# Reading a nanobody interface, substitution by substitution

A lysine on one strand of a bacterial DUF2284 domain-containing protein is unusually busy. It forms a salt bridge with an aspartate in our starting nanobody and hydrogen-bonds to the backbone of the same loop, CDR3. Around it lie hydrophobic side chains and exposed stretches of target backbone.

Target sequence: MAKRKEIIVPKRKSAAPVSKRAGVVTAAPRKNAIAAKLERYRERALELGALDAKAILTKTVVTAPWVRMRCQYGCAGYGRRLSCPPFSPTPEQTRQIVDSYKWAILMKGPLWQVNPIMLALEREIFLDGNYKAWSLGEGPCHKCDACALKAGCRFPQQLRPSMEASGIDVFQTVANNGYKLEVVKDYDCPAQYFGLVLVE

Starting nanobody: QVQLVESGGGLVQAGGSLRLSCAASGSTSSILSMGWYRQAPGKERELVAAIQVRNGKTYYADSVKGRFTISRDNAKNTVYLQMNSLKPEDTAVYYCAADARNVVNLYWGQGTQVTVSS

A model of the two together, with the target as the first chain:
Amino acid sequence: MAKRKEIIVPKRKSAAPVSKRAGVVTAAPRKNAIAAKLERYRERALELGALDAKAILTKTVVTAPWVRMRCQYGCAGYGRRLSCPPFSPTPEQTRQIVDSYKWAILMKGPLWQVNPIMLALEREIFLDGNYKAWSLGEGPCHKCDACALKAGCRFPQQLRPSMEASGIDVFQTVANNGYKLEVVKDYDCPAQYFGLVLVE
Amino acid sequence: QVQLVESGGGLVQAGGSLRLSCAASGSTSSILSMGWYRQAPGKERELVAAIQVRNGKTYYADSVKGRFTISRDNAKNTVYLQMNSLKPEDTAVYYCAADARNVVNLYWGQGTQVTVSS
């Protein structure tokens, strides 16, 4: 019985990285579309002024009860800022929130610029059709001298809790996404430099 | 690792000018941005000016806009801060800082004192 000669065609690797101009569709266009969208948002974060940005899986975000305890017993904003405990989400609430998404943009920005950049990106992502886009920033809100705790926030569209105030372990989260701690200084805290925008 | 060396600090009269320099060495190809922070006694360290390597985009604190200019010498991995129309409230230790790819913390210089007398 003669074996049929088969022309061996080298197995092609998947197409080149997602290109804004080349819309070649593969057998799984939904995954290619989400990758392209996340890359646009990552690039947009950089254009808005972030020092670095990464598309991440929300399963890499680490929440822990002990993180919020540091804010409760060591934070000057506890009970005095609407962005801080007890008004910020608990670690358990944060876990449930984060788990309702799959994708996020992790961004590193200059100190004091993280939150404005994060809010601008969140708004653009929302207007692009991602109806539950939401973000967590760095540090307590400093927009007012004192929060209107009884009457409610004067700027509710700009009110976001920080990752740490919400029970996110920022150091472990960024370490899960390829960041290293190479310089140790007393004033260096990972939470100071990062923001998170939940996409979908 | 990235190392940063500042120079150009000193004492100056109000209304005067200074130019700070910061030279980067080491793994300079990983640098994403460089900038200047300052810290007055009893105050938090604050961003003064920064420049991104990728696109040359600059940032300035509102208190220094129109008076300070950040620039970068692409060939030498050196940034400059030209400080004009100096005020006593500009008195601080000025730190050069750099952000690098995949590093959590900024790299910091040792700082240079700027004192503006009235």

That lysine is the target's K108. Numbering runs sequentially along each chain, with no antibody numbering scheme. All structures and binding effects here are computed, and none has been measured.

Each step makes a substitution in the parent, the best design so far. A variant replaces the parent only if its predicted affinity is higher.

## 1. What does N105->F do in CDR3?

The binder's N105 rests against the target's L181, V183 and D188. Phenylalanine trades its small amide for an aromatic ring.

Prediction: Predicted affinity decreases sharply, and the model finds no convincing pose. Despite the hydrophobic neighbors, there may be too little room for a ring.

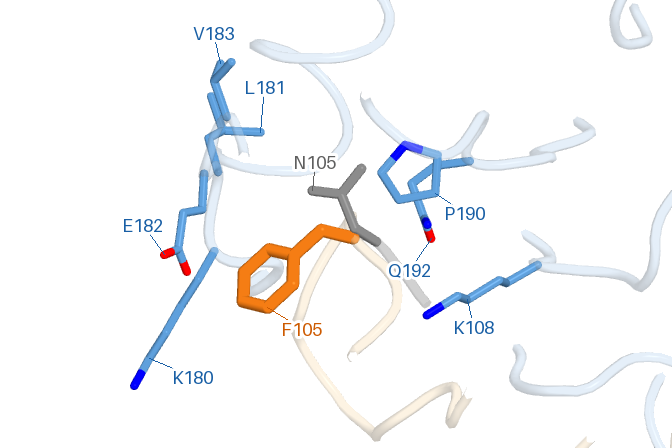
N105->F near target L181, E182 and V183, with the old side chain gray, the new one orange and target residues blue. Throughout, dashed lines are the polar contacts of just the one model drawn; a bond that most other predictions lack is treated as absent in the text.

## 2. How does CDR1 respond to M34->E?

The binder's M34 makes no lasting contact with the target. Glutamate puts a charge in place of its greasy side chain.

Prediction: There is a clear decrease in predicted affinity, and E34 stays away from the target too. This position usually faces the nanobody's core, where a charge could unsettle the loop.

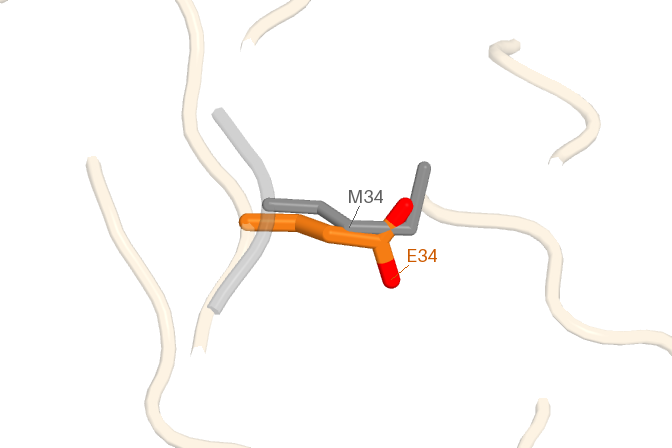
M34->E, with no target residue near enough to draw.

## 3. What happens with R54->K?

In CDR2, the binder's R54 lies against target L46. Lysine keeps the positive charge on a smaller head group.

Prediction: Predicted affinity decreases steeply, with no reliable pose. Keeping the charge is apparently not enough, though the contacts do not explain so large an effect.

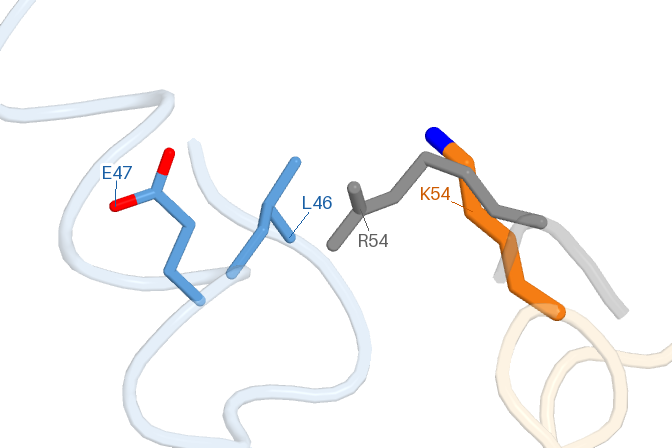
R54->K beside target L46 and E47.

## 4. What does Y59->R change?

The binder's Y59, also in CDR2, has no steady partner on the target. Arginine offers a longer reach and more hydrogen-bond donors.

Prediction: Predicted affinity is essentially unchanged, so the parent stays. R59 leans on and hydrogen-bonds to target Q113, and binder N105 bonds to the backbone of target E182. Meanwhile, binder Q52 loses its bond to target G49, and binder Y107 leaves target V183. The gains and losses may cancel.

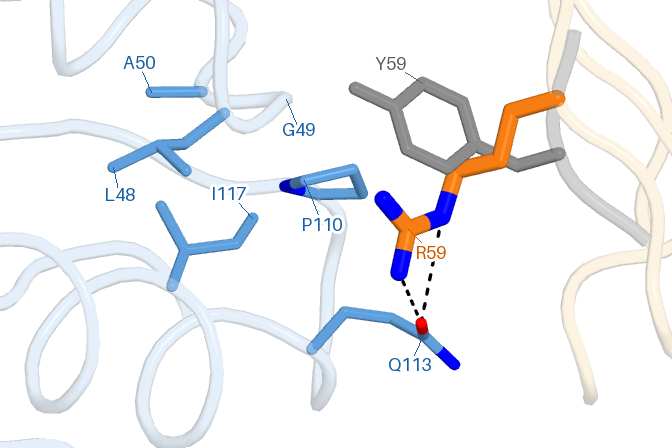
Y59->R near target G49, P110 and Q113.

## 5. What comes of A100->V?

The binder's A100 sits in CDR3 without consistently touching the target. Valine adds a branched hydrophobic side chain.

Prediction: Predicted affinity increases, and this variant becomes the parent. V100 makes no steady contact either. Elsewhere, binder L47 now meets target W112, while binder D99 stops packing against target K108. The benefit is probably indirect, perhaps through the shape of CDR3.

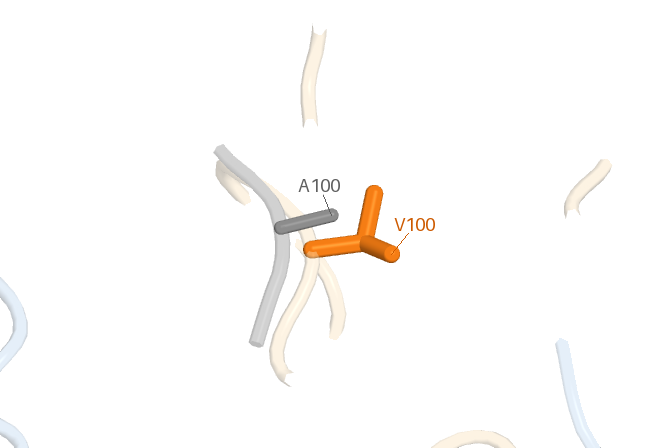
A100->V, with no target residue within drawing range.

## 6. How does L32->H fare?

The binder's L32, in CDR1, sits against target D52. Histidine brings a polar ring that can donate a hydrogen bond.

Prediction: A large decrease in predicted affinity follows, and no dependable pose emerges. Leucine's shape may matter more here than a polar partner for the aspartate.

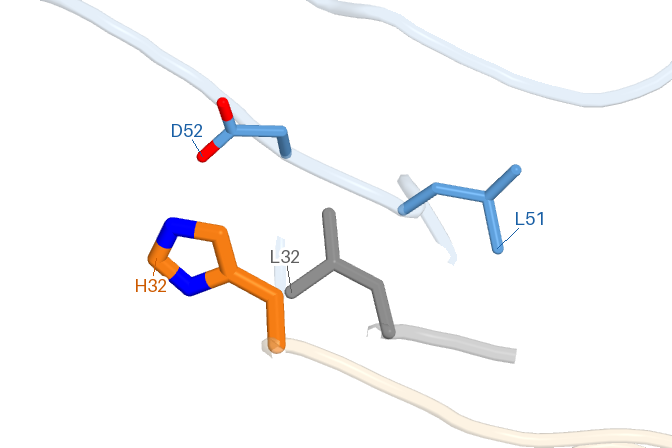
L32->H beside target L51 and D52.

## 7. What does S33->P do next door?

In the parent, binder S33 touches target L51. Proline removes both its hydroxyl and its backbone NH.

Prediction: Predicted affinity decreases greatly, and the complex has no trustworthy pose. Proline's ring may force CDR1 into a shape that fits poorly.

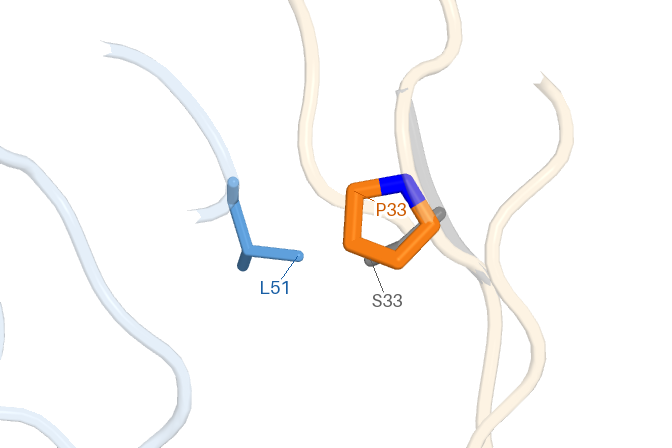
S33->P near target L51, with the variant overlaid on the parent's pose.

## 8. What follows from K57->E?

The binder's K57, in CDR2, only grazes target L48 and G49. This substitution reverses its charge.

Prediction: The model cannot settle on a pose, and predicted affinity decreases markedly. Repulsion from the target's nearby E47 is a plausible cause.

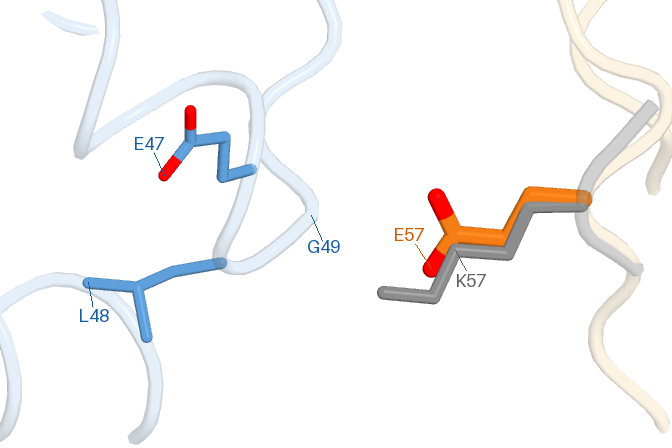
K57->E near target E47, L48 and G49, with the variant placed on the parent's pose.

## 9. How about L32->E?

We return to the binder leucine that rests on target D52, this time substituting an acid.

Prediction: Predicted affinity decreases. The pose shifts, leaving E32 just brushing target L51. Binder Y37 gains a hydrogen bond to the backbone of target L111, but binder L47 leaves target W112, and binder Q52 loses target G49 and L51. Like charges probably push E32 away from D52.

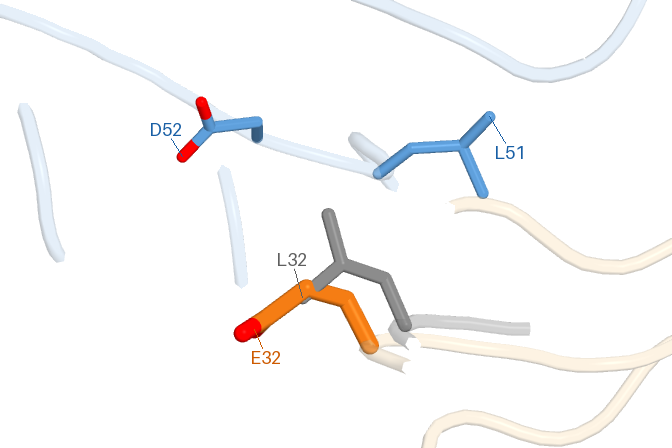
L32->E beside target L51 and D52.

## 10. What is the effect of N102->I?

The binder's N102, in CDR3, hydrogen-bonds to target K54 and pairs backbone to backbone with target K180. Isoleucine is similar in size but nonpolar.

Prediction: Predicted affinity decreases substantially, with no credible pose. Isoleucine's side chain cannot accept a bond from the lysine, and its branching may disturb the backbone pairing.

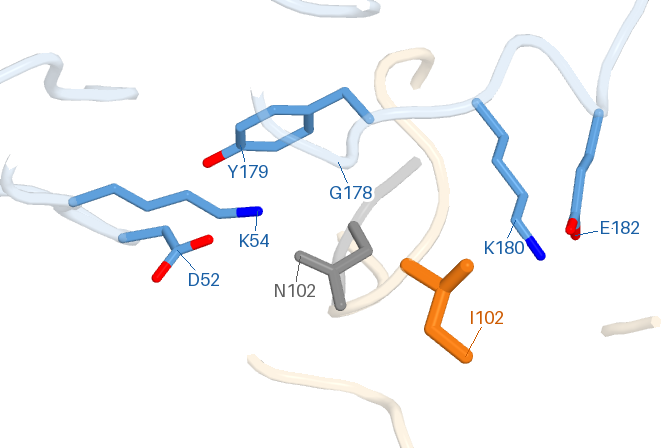
N102->I near target K54, G178 and K180, with the variant superimposed on the parent's pose.

## 11. What does R54->K do in the current parent?

With V100 present, binder R54 both touches target L46 and hydrogen-bonds to its backbone. The substitution repeats step 3.

Prediction: Again predicted affinity decreases, though less severely. K54 has no stable target contact, and the pose moves. Binder L47 reaches target P110, while binder Q52 gives up target G49 and L51 for a bond to the backbone of A50. Lysine seems to lose arginine's contacts without adequate compensation.

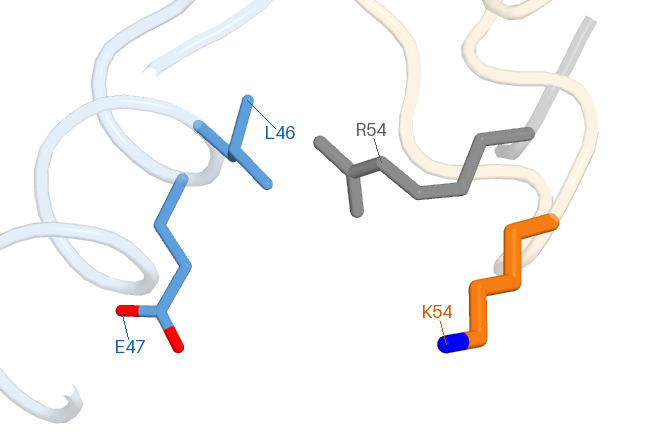
R54->K in the V100 parent, beside target L46 and E47.

## 12. And what about R54->T?

The same binder arginine, with its hold on target L46, now gives way to a short, neutral residue.

Prediction: This brings an increase in predicted affinity, and T54 joins V100 in the parent. T54 itself has no steady contact. The pose shifts much as in step 11, with binder L47 moving from target W112 to P110 and binder Q52 leaving target G49 and L51. This time, however, Q52 bonds to the backbones of both target A50 and L46. A short side chain may let Q52 take over the bond that arginine made.

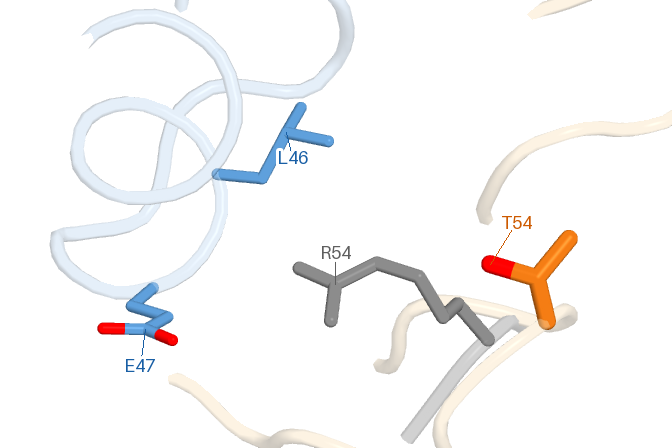
R54->T beside target L46 and E47.

## 13. What does V104->L do at the center of the site?

The binder's V104 nestles among target F171, Y179, K180, L181 and P190, and its backbone hydrogen-bonds to target K108 and K180. Leucine is one carbon larger and branches farther out.

Prediction: Predicted affinity decreases dramatically, and no clear pose remains. The pocket appears closely matched to valine, so a different shape could pull the backbone bonds out of line.

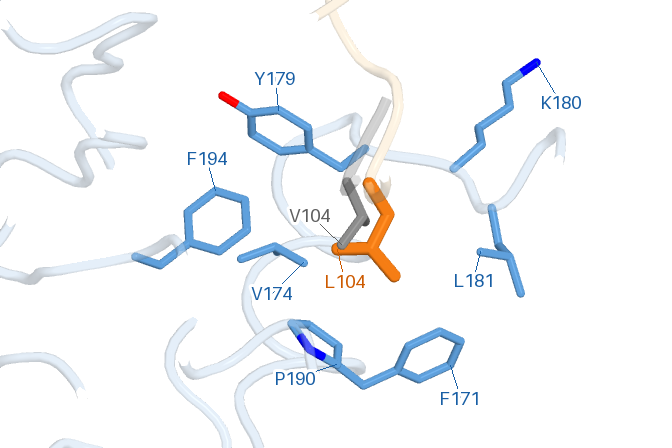
V104->L among target F171, Y179, L181 and P190.

## 14. What happens with T28->V?

The binder's T28, in CDR1, has no regular target contact. Valine keeps its shape but swaps the hydroxyl for a methyl.

Prediction: The decrease in predicted affinity is large. V28 also stays off the target, and the only contact lost is between binder V104 and target F171. That hardly explains the size of the effect, although the hydroxyl may help organize CDR1.

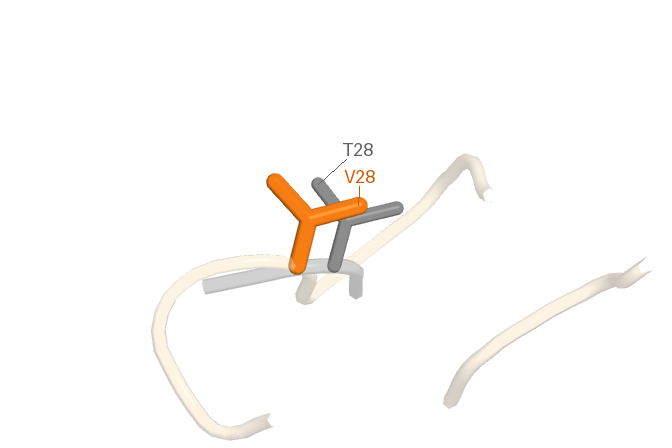
T28->V, with no target residue close enough to show.

## 15. How does L32->F compare?

Binder L32 still lies against target D52. Phenylalanine keeps the position hydrophobic and adds bulk.

Prediction: Predicted affinity decreases heavily, without a believable pose. Both rings tried here do worse than leucine by a wide margin, which suggests that space is limited.

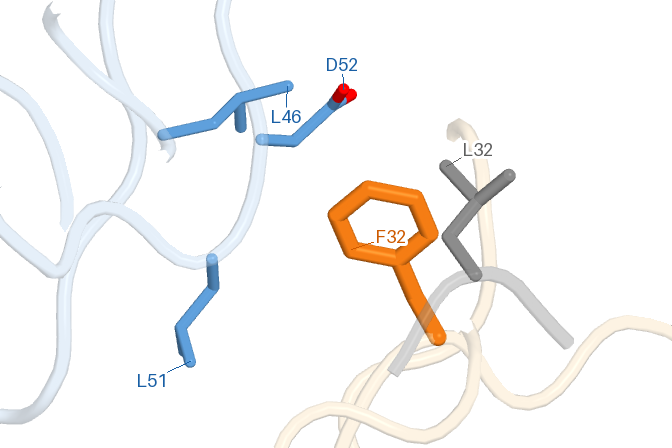
L32->F near target L46, L51 and D52.

## 16. What does Y59->T change?

In this parent, binder Y59 lies against target G49 and Q113 and hydrogen-bonds to the latter. Threonine keeps a hydroxyl on a much shorter side chain.

Prediction: No well-defined pose is found, and predicted affinity decreases sharply. Reach probably matters, since the long arginine was tolerated in an earlier parent and also met Q113.

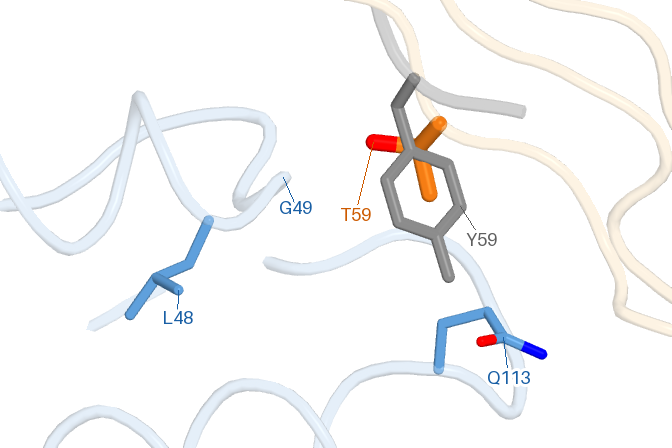
Y59->T near target L48, G49 and Q113.

## 17. What comes of Y107->A?

The binder's Y107, in CDR3, hydrogen-bonds to target E182 and covers target V183. Alanine trims it to a methyl.

Prediction: Predicted affinity decreases by a wide margin, and the pose becomes uncertain. Losing the hydrogen bond and the ring's packing together is the likely cost.

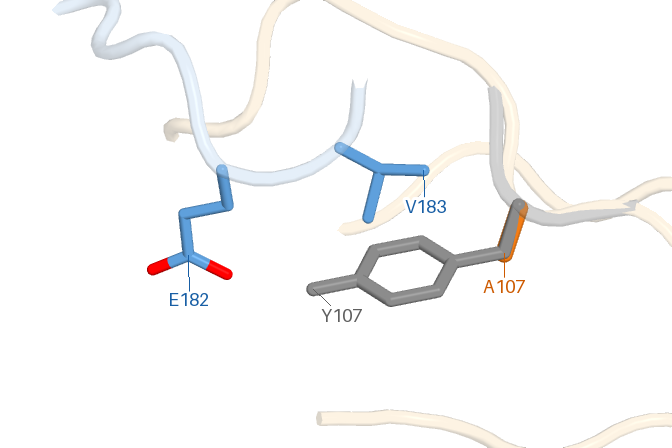
Y107->A beside target E182 and V183, with the variant laid over the parent's pose.

## 18. How does V104->P play out?

Binder V104 fills the pocket by target F171 and L181 while bonding through its backbone to target K108 and K180. Proline is about as large but has no backbone NH.

Prediction: A steep decrease in predicted affinity comes with no convincing pose. Proline probably disrupts the pairing with K180 and, like leucine, fits the pocket differently from valine.

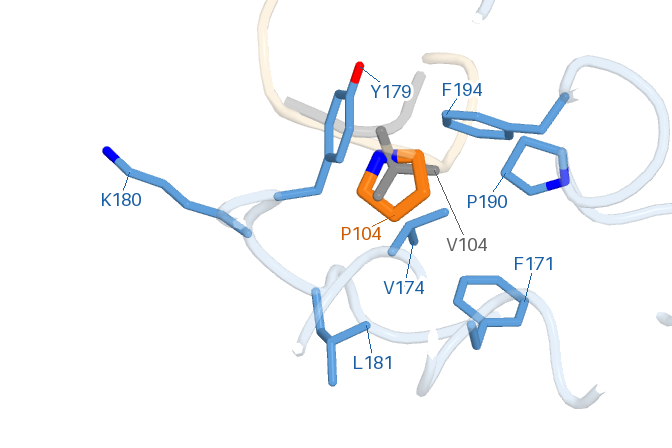
V104->P among target F171, Y179, K180 and L181.

## The resulting design

The best design carries A100->V and R54->T. Its predicted affinity is far higher than that of the start, and its interface is modelled with moderate confidence. Neither new side chain touches the target steadily.

Final nanobody: QVQLVESGGGLVQAGGSLRLSCAASGSTSSILSMGWYRQAPGKERELVAAIQVTNGKTYYADSVKGRFTISRDNAKNTVYLQMNSLKPEDTAVYYCAADVRNVVNLYWGQGTQVTVSS

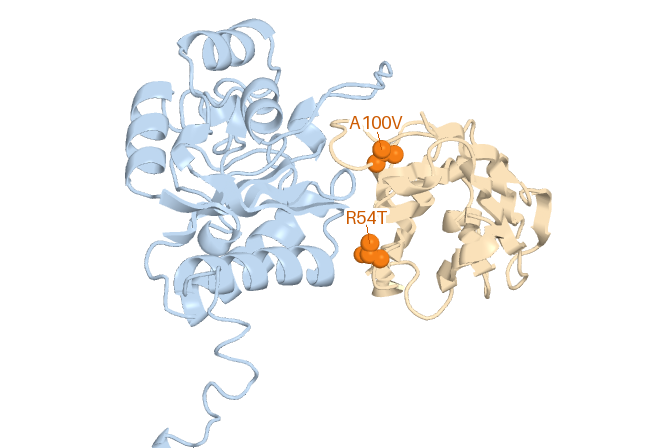
The whole final complex, with the target pale blue, the binder pale orange and the substituted side chains as orange spheres.

## What this target wants

The predictions favor a closely fitted CDR3. Binder position 104 suits valine, which fills the target's hydrophobic pocket and bonds through its backbone to K108 and K180. Asparagine at 102 engages target K54, a compact residue at 105 sits by target V183, and tyrosine at 107 meets target E182 and V183. The binder's D99 salt bridge to K108 and its framework contacts with target L111, W112 and Y187 also feature in the final model, but no substitution tests them.

Around that core, the predictions favor leucine at binder position 32 and a long hydrogen-bonding side chain at 59, facing target Q113. They also favor valine at 100 and threonine at 54, the latter apparently letting binder Q52 bond to the target's backbone.

They disfavor rings at 32 and 105, proline at 33 and 104, leucine at 104, lysine at 54, and acids at 32 and 57, near the target's own acidic residues. Even away from the interface, the predictions favor keeping the binder's T28 and M34.